Mutating a minibinder against a DUF3467 domain-containing protein

The target was a DUF3467 domain-containing protein from the Bacteroidota/Chlorobiota group.

Target sequence: MSTVHRYVIFGPDTALAQMPAKVLEAVKPKFSYEYNSQTTGDIVVVSVYEEYERSSNSTVTLTTVIEKNSKFVRVQLKKAGGRIGFRGSSIREEQNIESGFLEFVMDFADRHGCSMQKDTSADDTEE

Starting binder sequence: GEVEYPYTLEDEDGNTVRFYDAGEDARRAAEAAARRLRAEGVEAELDPDGTIRLSSEDFRRYLALLFQ

Co-folded model of the target and the binder:
């Protein structure tokens, strides 16, 4: 069972337009595909990241979806694999692929005068 | 670093999907993708620039598979 986290980013269109490419430059995925609509100019980027998690001896997969339109960018993340439930050796702050991705997006938004909000309505669909 | 997309799908209306896969040779990836599409019965044209052109119907079908 996994949770999809969603965020919406508002800001100047010039900043929003750059975000999909800048994310790919900063955090290189295993593979990615980018849809461009000629009619609307909308962009959807789906990326898959893989990371071996030594503490659980398993592969962690992070799937991200970045949707850019003329008004905002929506970012969705779904992490699979890697569980703390069997035994946690430390609760100290640990960087992983999900936190690194979010940190980059938040930093980008701050630097370009964008605001970022978590969309909690999507979390209610996972029961 | 710069992300290089080894190939692009394009439909009749100019909608595109560009693909990134780390370590792939762009021309070989484009040729392999076109062959795979043709093996599935899709009429796929591979242009010299690495763009694979599809009908809007086949493009939409392929998008549905990508977003499963």
């Amino acid at each position: 069972m996994s949770t999809v986290h969603r965020y919406v980013i508002f800001g100047p269109d010039t900043a929003l337009a750059q975000m999909p490419a800048k994310v790919l430059e900063a955090v290189k995925p295993k593979f990615s595909y980018e849809y461009n609509s000629q009619t609307t100019g909308d962009i959807v980027v789906v990326s898959v990241y893989e990371e071996y998690e030594r503490s659980s001896n398993s592969t962690v997969t992070l799937t991200t979806v970045i949707e850019k339109n003329s008004k905002f960018v929506r970012v969705q993340l779904k992490k699979a694999g890697g569980r703390i439930g069997f035994r946690g050796s430390s609760i100290r702050e640990e960087q992983n692929i999900e936190s690194g991705f979010l940190e980059f997006v938040m930093d980008f938004a701050d630097r370009h005068g964008c605001s970022m909000q978590k969309d909690t309505s999507a979390d209610d669909t996972e029961e | 670093g710069e992300v290089e997309y080894p190939y692009t799908l394009e439909d009749e209306d100019g909608n595109t999907v560009r693909f990134y896969d780390a370590g792939e040779d762009a021309r070989r990836a484009a040729e392999a993708a076109a062959r795979r599409l043709r093996a599935e019965g899709v009429e796929a044209e591979l242009d010299p620039d690495g763009t694979i052109r599809l009908s809007s119907e086949d493009f939409r079908r392929y998008l549905a598979l990508l977003f499963q």

Every structure and effect reported here came from prediction, not measurement.

The first mutant changed Tyr20 to Phe in the binder's second strand, plus Leu66 to Ile and Phe67 to Met in its second helix. Tyr20 had rested on target Pro29 and Ser32, pairing backbones with the latter. Both helix residues had touched target Tyr33, and Phe67 also reached Val44 and Val46. Against the starting design, predicted binding was weaker. No reliable bound arrangement emerged. All three swaps were conservative, which suggested that shape mattered at one or more of these sites.

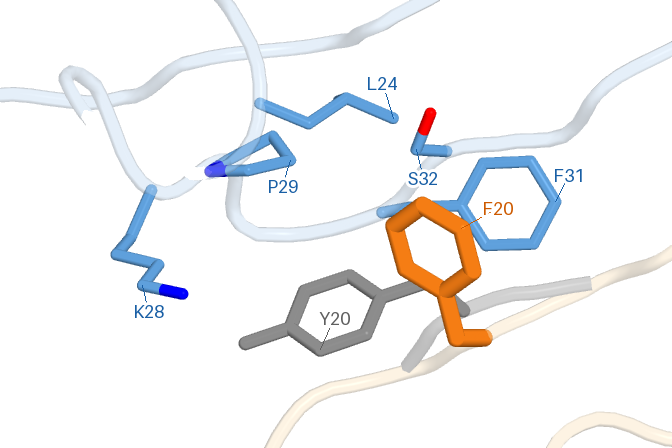
Tyr20 to Phe, with the old side chain in gray, the new in orange, and target residues including Leu24, Pro29 and Ser32 in blue. These views use one predicted model apiece and draw its polar contacts as dashes; the text goes by what most predictions agree on, which may be fewer bonds.

Again from the starting design, the next mutant combined Tyr20 to Arg, Leu63 to Phe and Leu66 to Gln. The two helix leucines had leaned on target Tyr35 and Tyr33, respectively. Under these mutations, predicted affinity went down sharply. The binder could not be placed with any certainty. Polar groups on a largely nonpolar surface, or crowding by the new ring, could have been responsible.

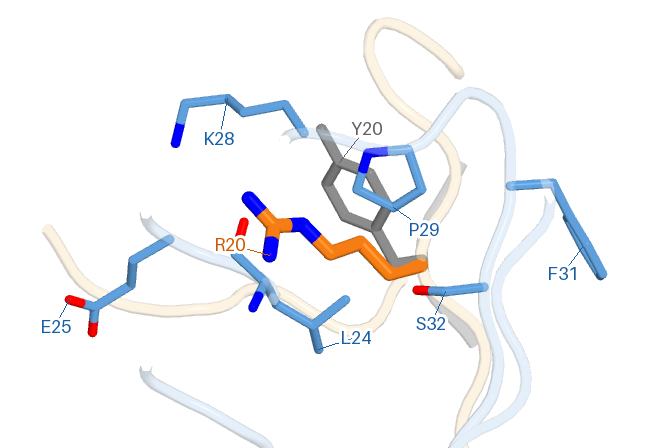
Tyr20 to Arg, near target Leu24, Glu25, Pro29 and Ser32.

Val3 to Leu, in the binder's N-terminal loop, came with Asp21 to Gln in its second strand. Val3 had touched target Leu24, and Asp21 had lain against target Phe31. In this mutant, the modelled interaction was favoured, and it became the current lead. Leu3 reached target Pro29 as well as Leu24, and Gln21 stayed on Phe31, although binder Glu2 came near the like-charged target Glu25. Longer hydrophobic reach or removing a charge beside an aromatic ring may have helped.

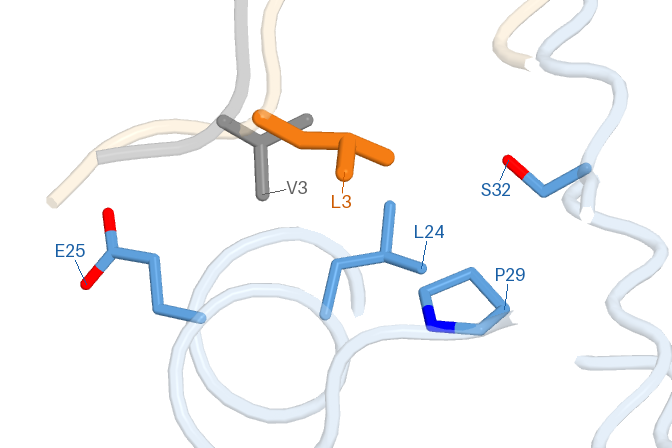
Val3 to Leu, with target Leu24, Glu25, Pro29 and Ser32.

Thr16 to Gln and Phe19 to Met both fell in the binder's second strand, where Thr16 had paired backbones with target Asn36 and Phe19 had sat against target Tyr33. If these mutations were made, the prediction said, binding would be badly compromised. The new contacts were too uncertain to read. Losing either a strand-favouring, beta-branched threonine or a contact between aromatic rings was a plausible cause.

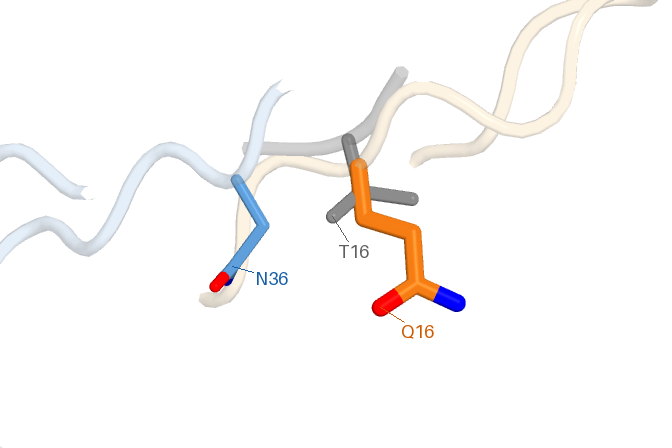
Thr16 to Gln, opposite target Asn36.

Gly1 to His was paired with Tyr20 to Trp. The terminal glycine had only grazed target Glu25 and Lys28, while Tyr20 had met target Pro29 and the Ser32 backbone. This mutant was predicted to bind less avidly than the current lead. Trp20 kept those contacts and His1 found no lasting partner, but binder Leu3 left target Pro29 and binder Phe67 left target Tyr35. The larger ring may have shifted how the binder sat.

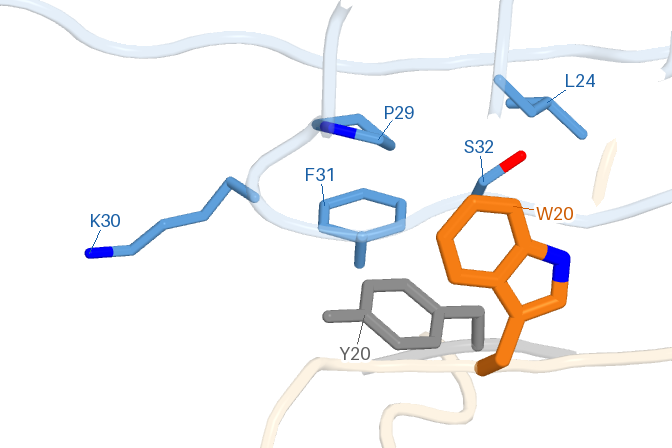
Tyr20 to Trp, among target Leu24, Pro29, Phe31 and Ser32.

Next came Val17 to Thr and Arg18 to Lys, strand neighbours that had contacted target Tyr35 and the Glu34 backbone, respectively. With both in place, binding was expected to decrease relative to the current lead. Lys18 kept the backbone bond, but Thr17 moved to target Tyr33, and binder Leu63 and Leu66 lost their hold on the target tyrosines. A hydroxyl in place of a methyl may have unsettled this hydrophobic cluster.

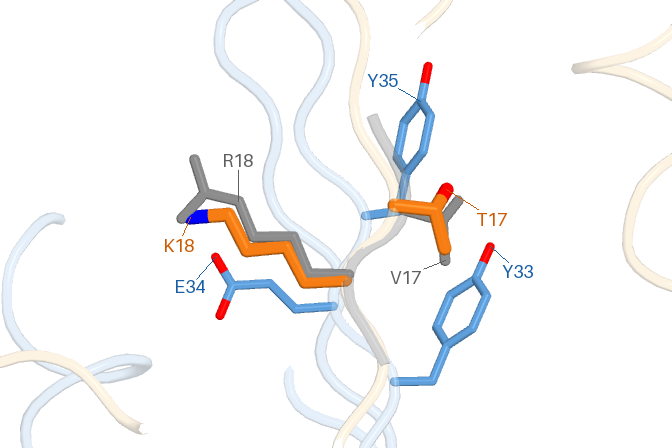
Val17 to Thr and Arg18 to Lys, across from target Tyr33, Glu34 and Tyr35.

Leu9 to Ile, Gly50 to Asn and Leu65 to Glu lay in the binder's first strand, fourth strand and second helix, none in regular contact with the target. Compared with the current lead, predicted binding was stronger, so all three were carried forward. The new residues also stayed off the interface, but the backbone of binder Leu66 gained a hydrogen bond to target Tyr33, and binder Glu2 no longer sat close to target Glu25. The benefit was presumably indirect.

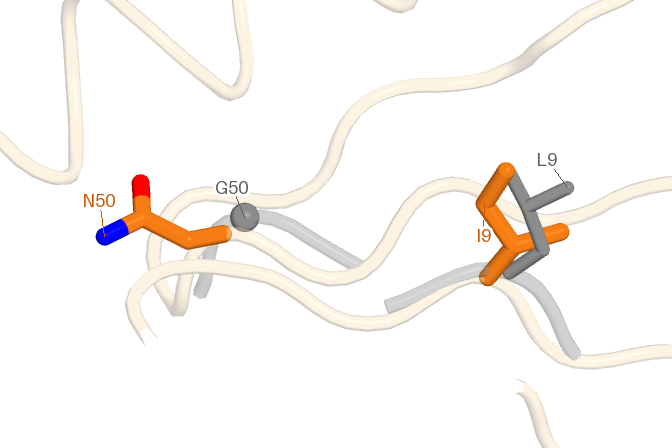
Leu9 to Ile and Gly50 to Asn, with no target residue near enough to show.

Glu2 to Thr and Asp13 to Val removed two acidic binder loop residues that had brushed target Lys28 and Gln38, respectively. Under this pair, computed affinity went down. Thr2 skimmed target Glu25 and Lys28, and Val13 remained at the fringe of Gln38. Such faint contacts did not explain the loss.

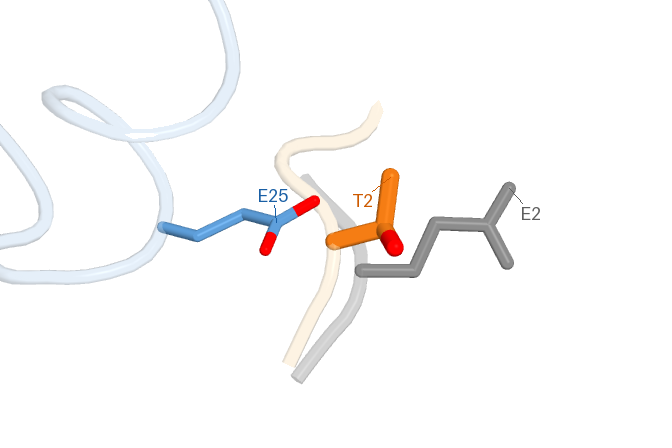
Glu2 to Thr, beside target Glu25.

Tyr5 to Lys and Arg18 to Pro both involved target Glu34. Binder Tyr5 had leaned on it from the N-terminal loop, and Arg18 had held it by a salt bridge and a backbone hydrogen bond. Here the modelled interaction was strongly disfavoured. No dependable complex was obtained. Proline has no amide hydrogen to donate and fits strands poorly, so it probably disrupted the pairing, though Lys5 may have contributed.

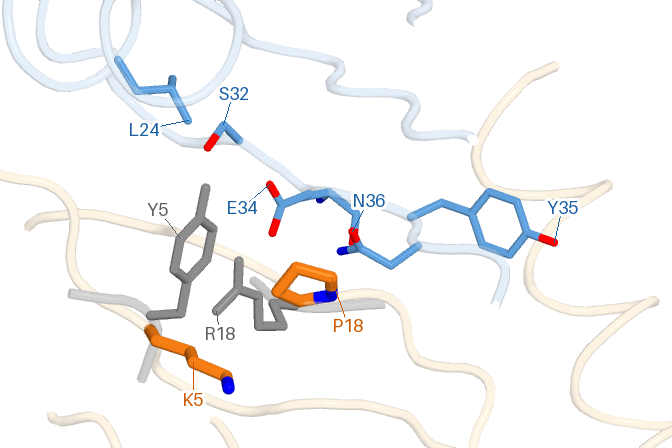
Arg18 to Pro and Tyr5 to Lys, overlaid on the earlier design's pose near target Ser32, Glu34 and Asn36.

Another mutant combined Asn15 to Ser, Phe19 to Leu and Phe67 to Leu. Asn15, in the second strand, had hydrogen bonded to the target Gln38 backbone. Phe19 had met target Tyr33, and Phe67 had covered target Tyr33, Tyr35, Val44 and Val46. Were these changes made, binding would be expected to suffer. Ser15 and Leu19 kept their partners, but Leu67 only grazed Val46, suggesting that leucine was too small to span the patch.

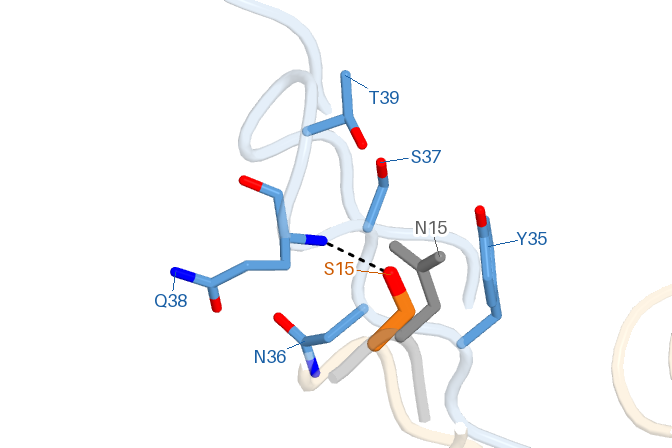
Asn15 to Ser, alongside the target stretch from Tyr35 to Thr39.

Phe19 to Lys was then combined with Phe67 to Leu, again replacing both binder rings that had met target Tyr33. The mutant was predicted to bind less tightly than the current lead. Lys19 still lay against Tyr33 and binder Leu3 picked up target Lys28, but Leu67 had no persistent contact and binder Leu66 lost its hydrogen bond. Suspicion again fell on Leu67, although it was never tested alone.

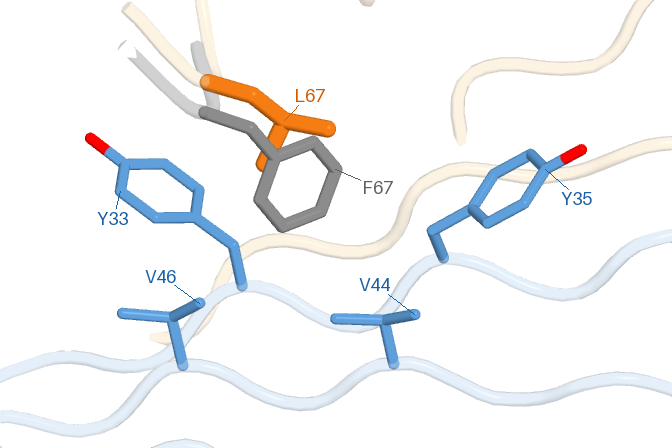
Phe67 to Leu, facing target Tyr33, Tyr35, Val44 and Val46.

Glu2 to Gln accompanied Leu66 to Val and Phe67 to Ala. Glu2 had scarcely reached target Lys28, whereas the helix pair had covered target Tyr33 and the adjoining hydrophobic patch. Once all three were included, expected binding fell far below that of the current lead. The binder's position was left unresolved. Shortening both helix side chains probably removed much of the buried surface.

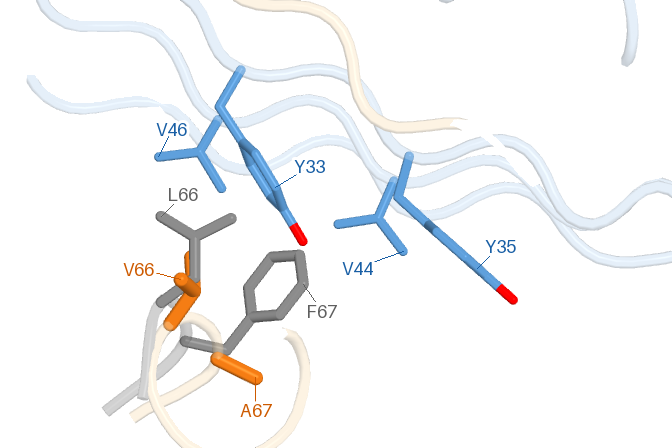
Leu66 to Val and Phe67 to Ala, with target Tyr33, Tyr35, Val44 and Val46.

Arg18 to Trp and Phe67 to Tyr altered the binder's salt bridge partner for target Glu34 and its ring over target Val44 and Val46. Versus the current lead, predicted binding was much weaker. There was no trustworthy geometry to inspect. The lost positive charge, the bulk of tryptophan or the cost of burying a hydroxyl against valines could each have mattered.

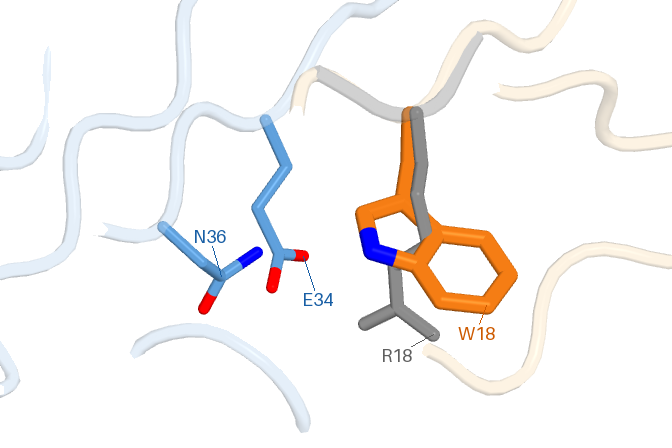
Arg18 to Trp, next to target Glu34 and Asn36.

Leu3 to Val and Glu65 to Leu restored two starting residues, while Thr51 to Arg changed the binder's fourth strand. Only Leu3 had consistently touched the target, at Leu24. Under these mutations, predicted affinity dropped. Val3 still met Leu24, and Arg51 and Leu65 stayed clear, so the contacts offered no explanation, although the result agreed with the earlier gains by mutants carrying Leu3 and Glu65.

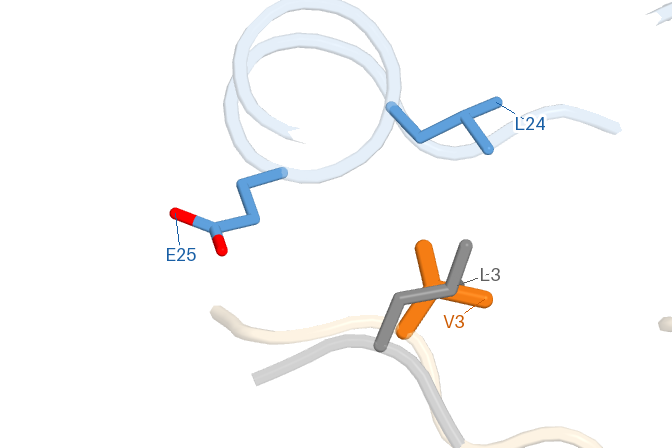
Leu3 to Val, near target Leu24 and Glu25.

Tyr5 to Pro and Pro6 to Leu moved a proline back one place at the entrance to the binder's first strand. Tyr5 had rested on target Glu34, and Pro6 had had no stable target partner. The modelled interaction was strongly favoured, and this mutant became the current lead. Neither new residue engaged the target. Instead, binder Tyr20 traded target Pro29 for Leu24 and Ser32 and hydrogen bonded to Glu34, which lost its salt bridge to binder Arg18. Removing the Tyr5 ring may have made room for Tyr20, though a reshaped loop could also have helped.

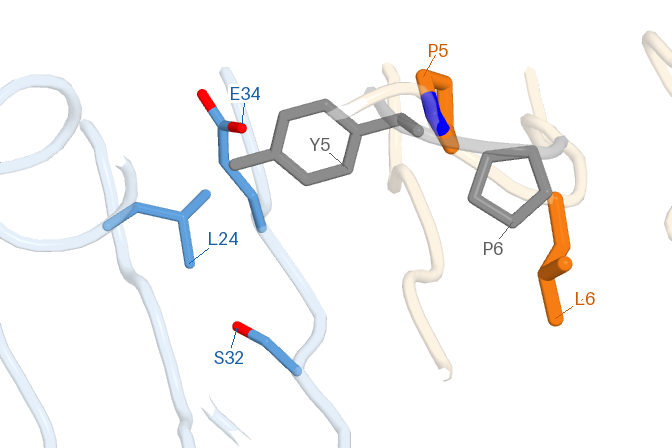
Tyr5 to Pro and Pro6 to Leu, with target Leu24, Ser32 and Glu34.

Arg18 to Asp and Gln21 to Tyr changed strand residues that had contacted the target's Glu34 backbone and Phe31, respectively. If both were made, binding was predicted to be severely impaired. Those contacts survived and binder Val17 added target Tyr33, but Asp18 put a negative charge beside Glu34, and binder Tyr20 lost its hydrogen bond there. Repulsion seemed the likeliest cause, with the role of Tyr21 unknown.

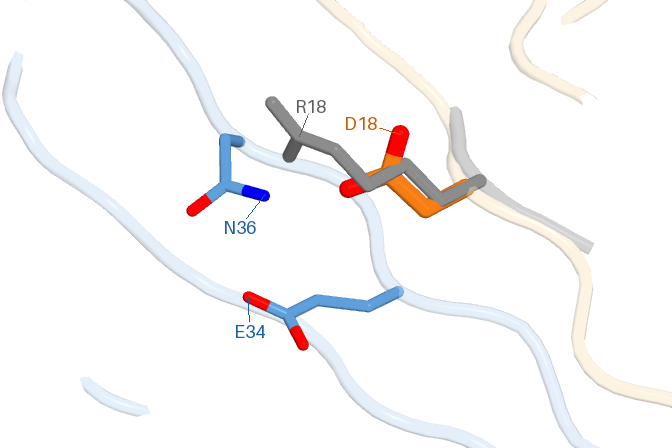
Arg18 to Asp, opposite target Glu34 and Asn36.

Gly14 to Tyr, Val17 to Trp and Gln21 to Ile ran along the same binder strand. Gly14 had lightly brushed target Gln38, Val17 had met target Tyr35, and Gln21 had met target Phe31. This mutant was expected to bind far less avidly than the current lead. It settled into no convincing complex. Tryptophan may have been too large for the valine's space, or position 14 may have needed glycine's backbone freedom.

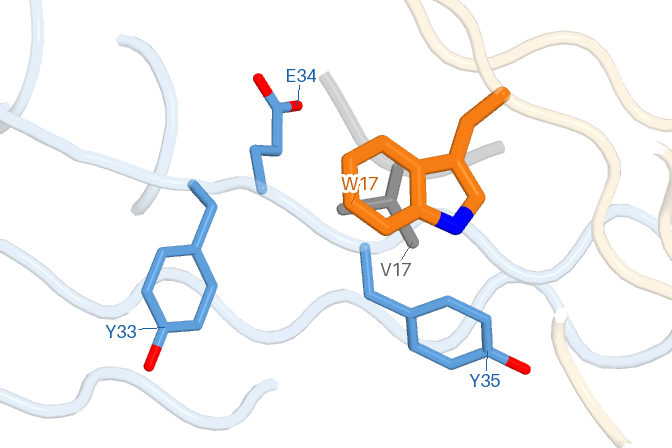
Val17 to Trp, superimposed on the earlier design's pose beside target Tyr33, Glu34 and Tyr35.

Leu3 to Ala, Gly14 to Ser and Phe19 to Met replaced binder residues that had touched target Leu24, Gln38 (faintly) and Tyr33. With these in place, predicted binding decreased relative to the current lead. Ala3 no longer held Leu24, while Ser14 and Met19 kept the earlier contacts. Alanine was probably too short, and methionine may have been an imperfect substitute for a flat ring.

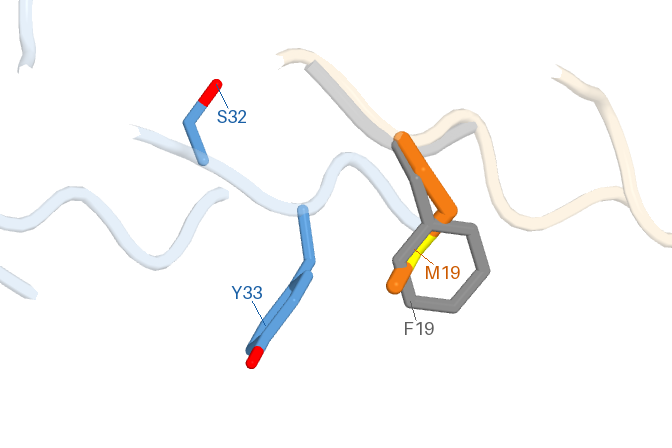
Phe19 to Met, against target Ser32 and Tyr33.

The best design overall carried Val3 to Leu, Tyr5 to Pro, Pro6 to Leu, Leu9 to Ile, Asp21 to Gln, Gly50 to Asn and Leu65 to Glu. It had a well-defined modelled interface and was predicted to bind far better than the starting design.

Final binder sequence: GELEPLYTIEDEDGNTVRFYQAGEDARRAAEAAARRLRAEGVEAELDPDNTIRLSSEDFRRYLAELFQ

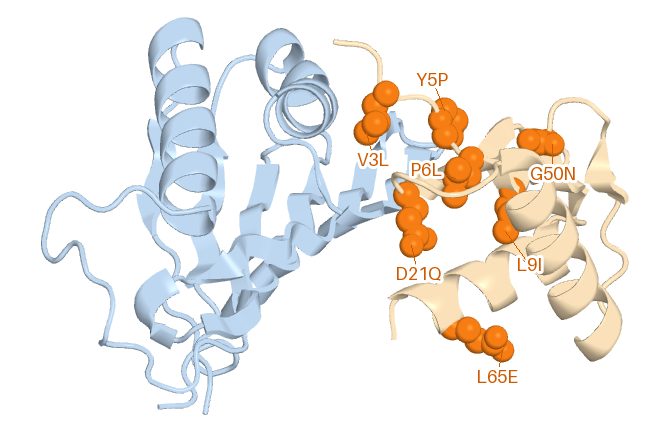
The final complex, with the target in pale blue, the binder in pale orange, and side chains that differ from the start as orange spheres.

Taken together, the predictions favoured a binder that paired a strand with the target's, using the backbones of binder residues 16, 18, 20 and 22 against target Asn36, Glu34, Ser32 and Lys30, with binder Asn15 bonding to the target Gln38 backbone. They also favoured a hydrophobic cover for target Tyr33 and Tyr35, built from the binder's compact Val17, aromatic Phe19 and Phe59, and aliphatic Leu63 and Leu66, with Phe67 extending it to target Val44 and Val46. Elsewhere, the preferred binder had a leucine at 3 for target Leu24, a neutral glutamine at 21 over target Phe31, and a tyrosine at 20 able to hydrogen bond to target Glu34. The best design needed no salt bridge to that glutamate.

Since every mutant carried several mutations, the things to avoid remained inferences. The predictions went against binders with proline, tryptophan or an acidic residue at 18, a polar or oversized side chain at 17, or any of the tested replacements for Phe19, Tyr20, Leu66 and Phe67, even conservative ones.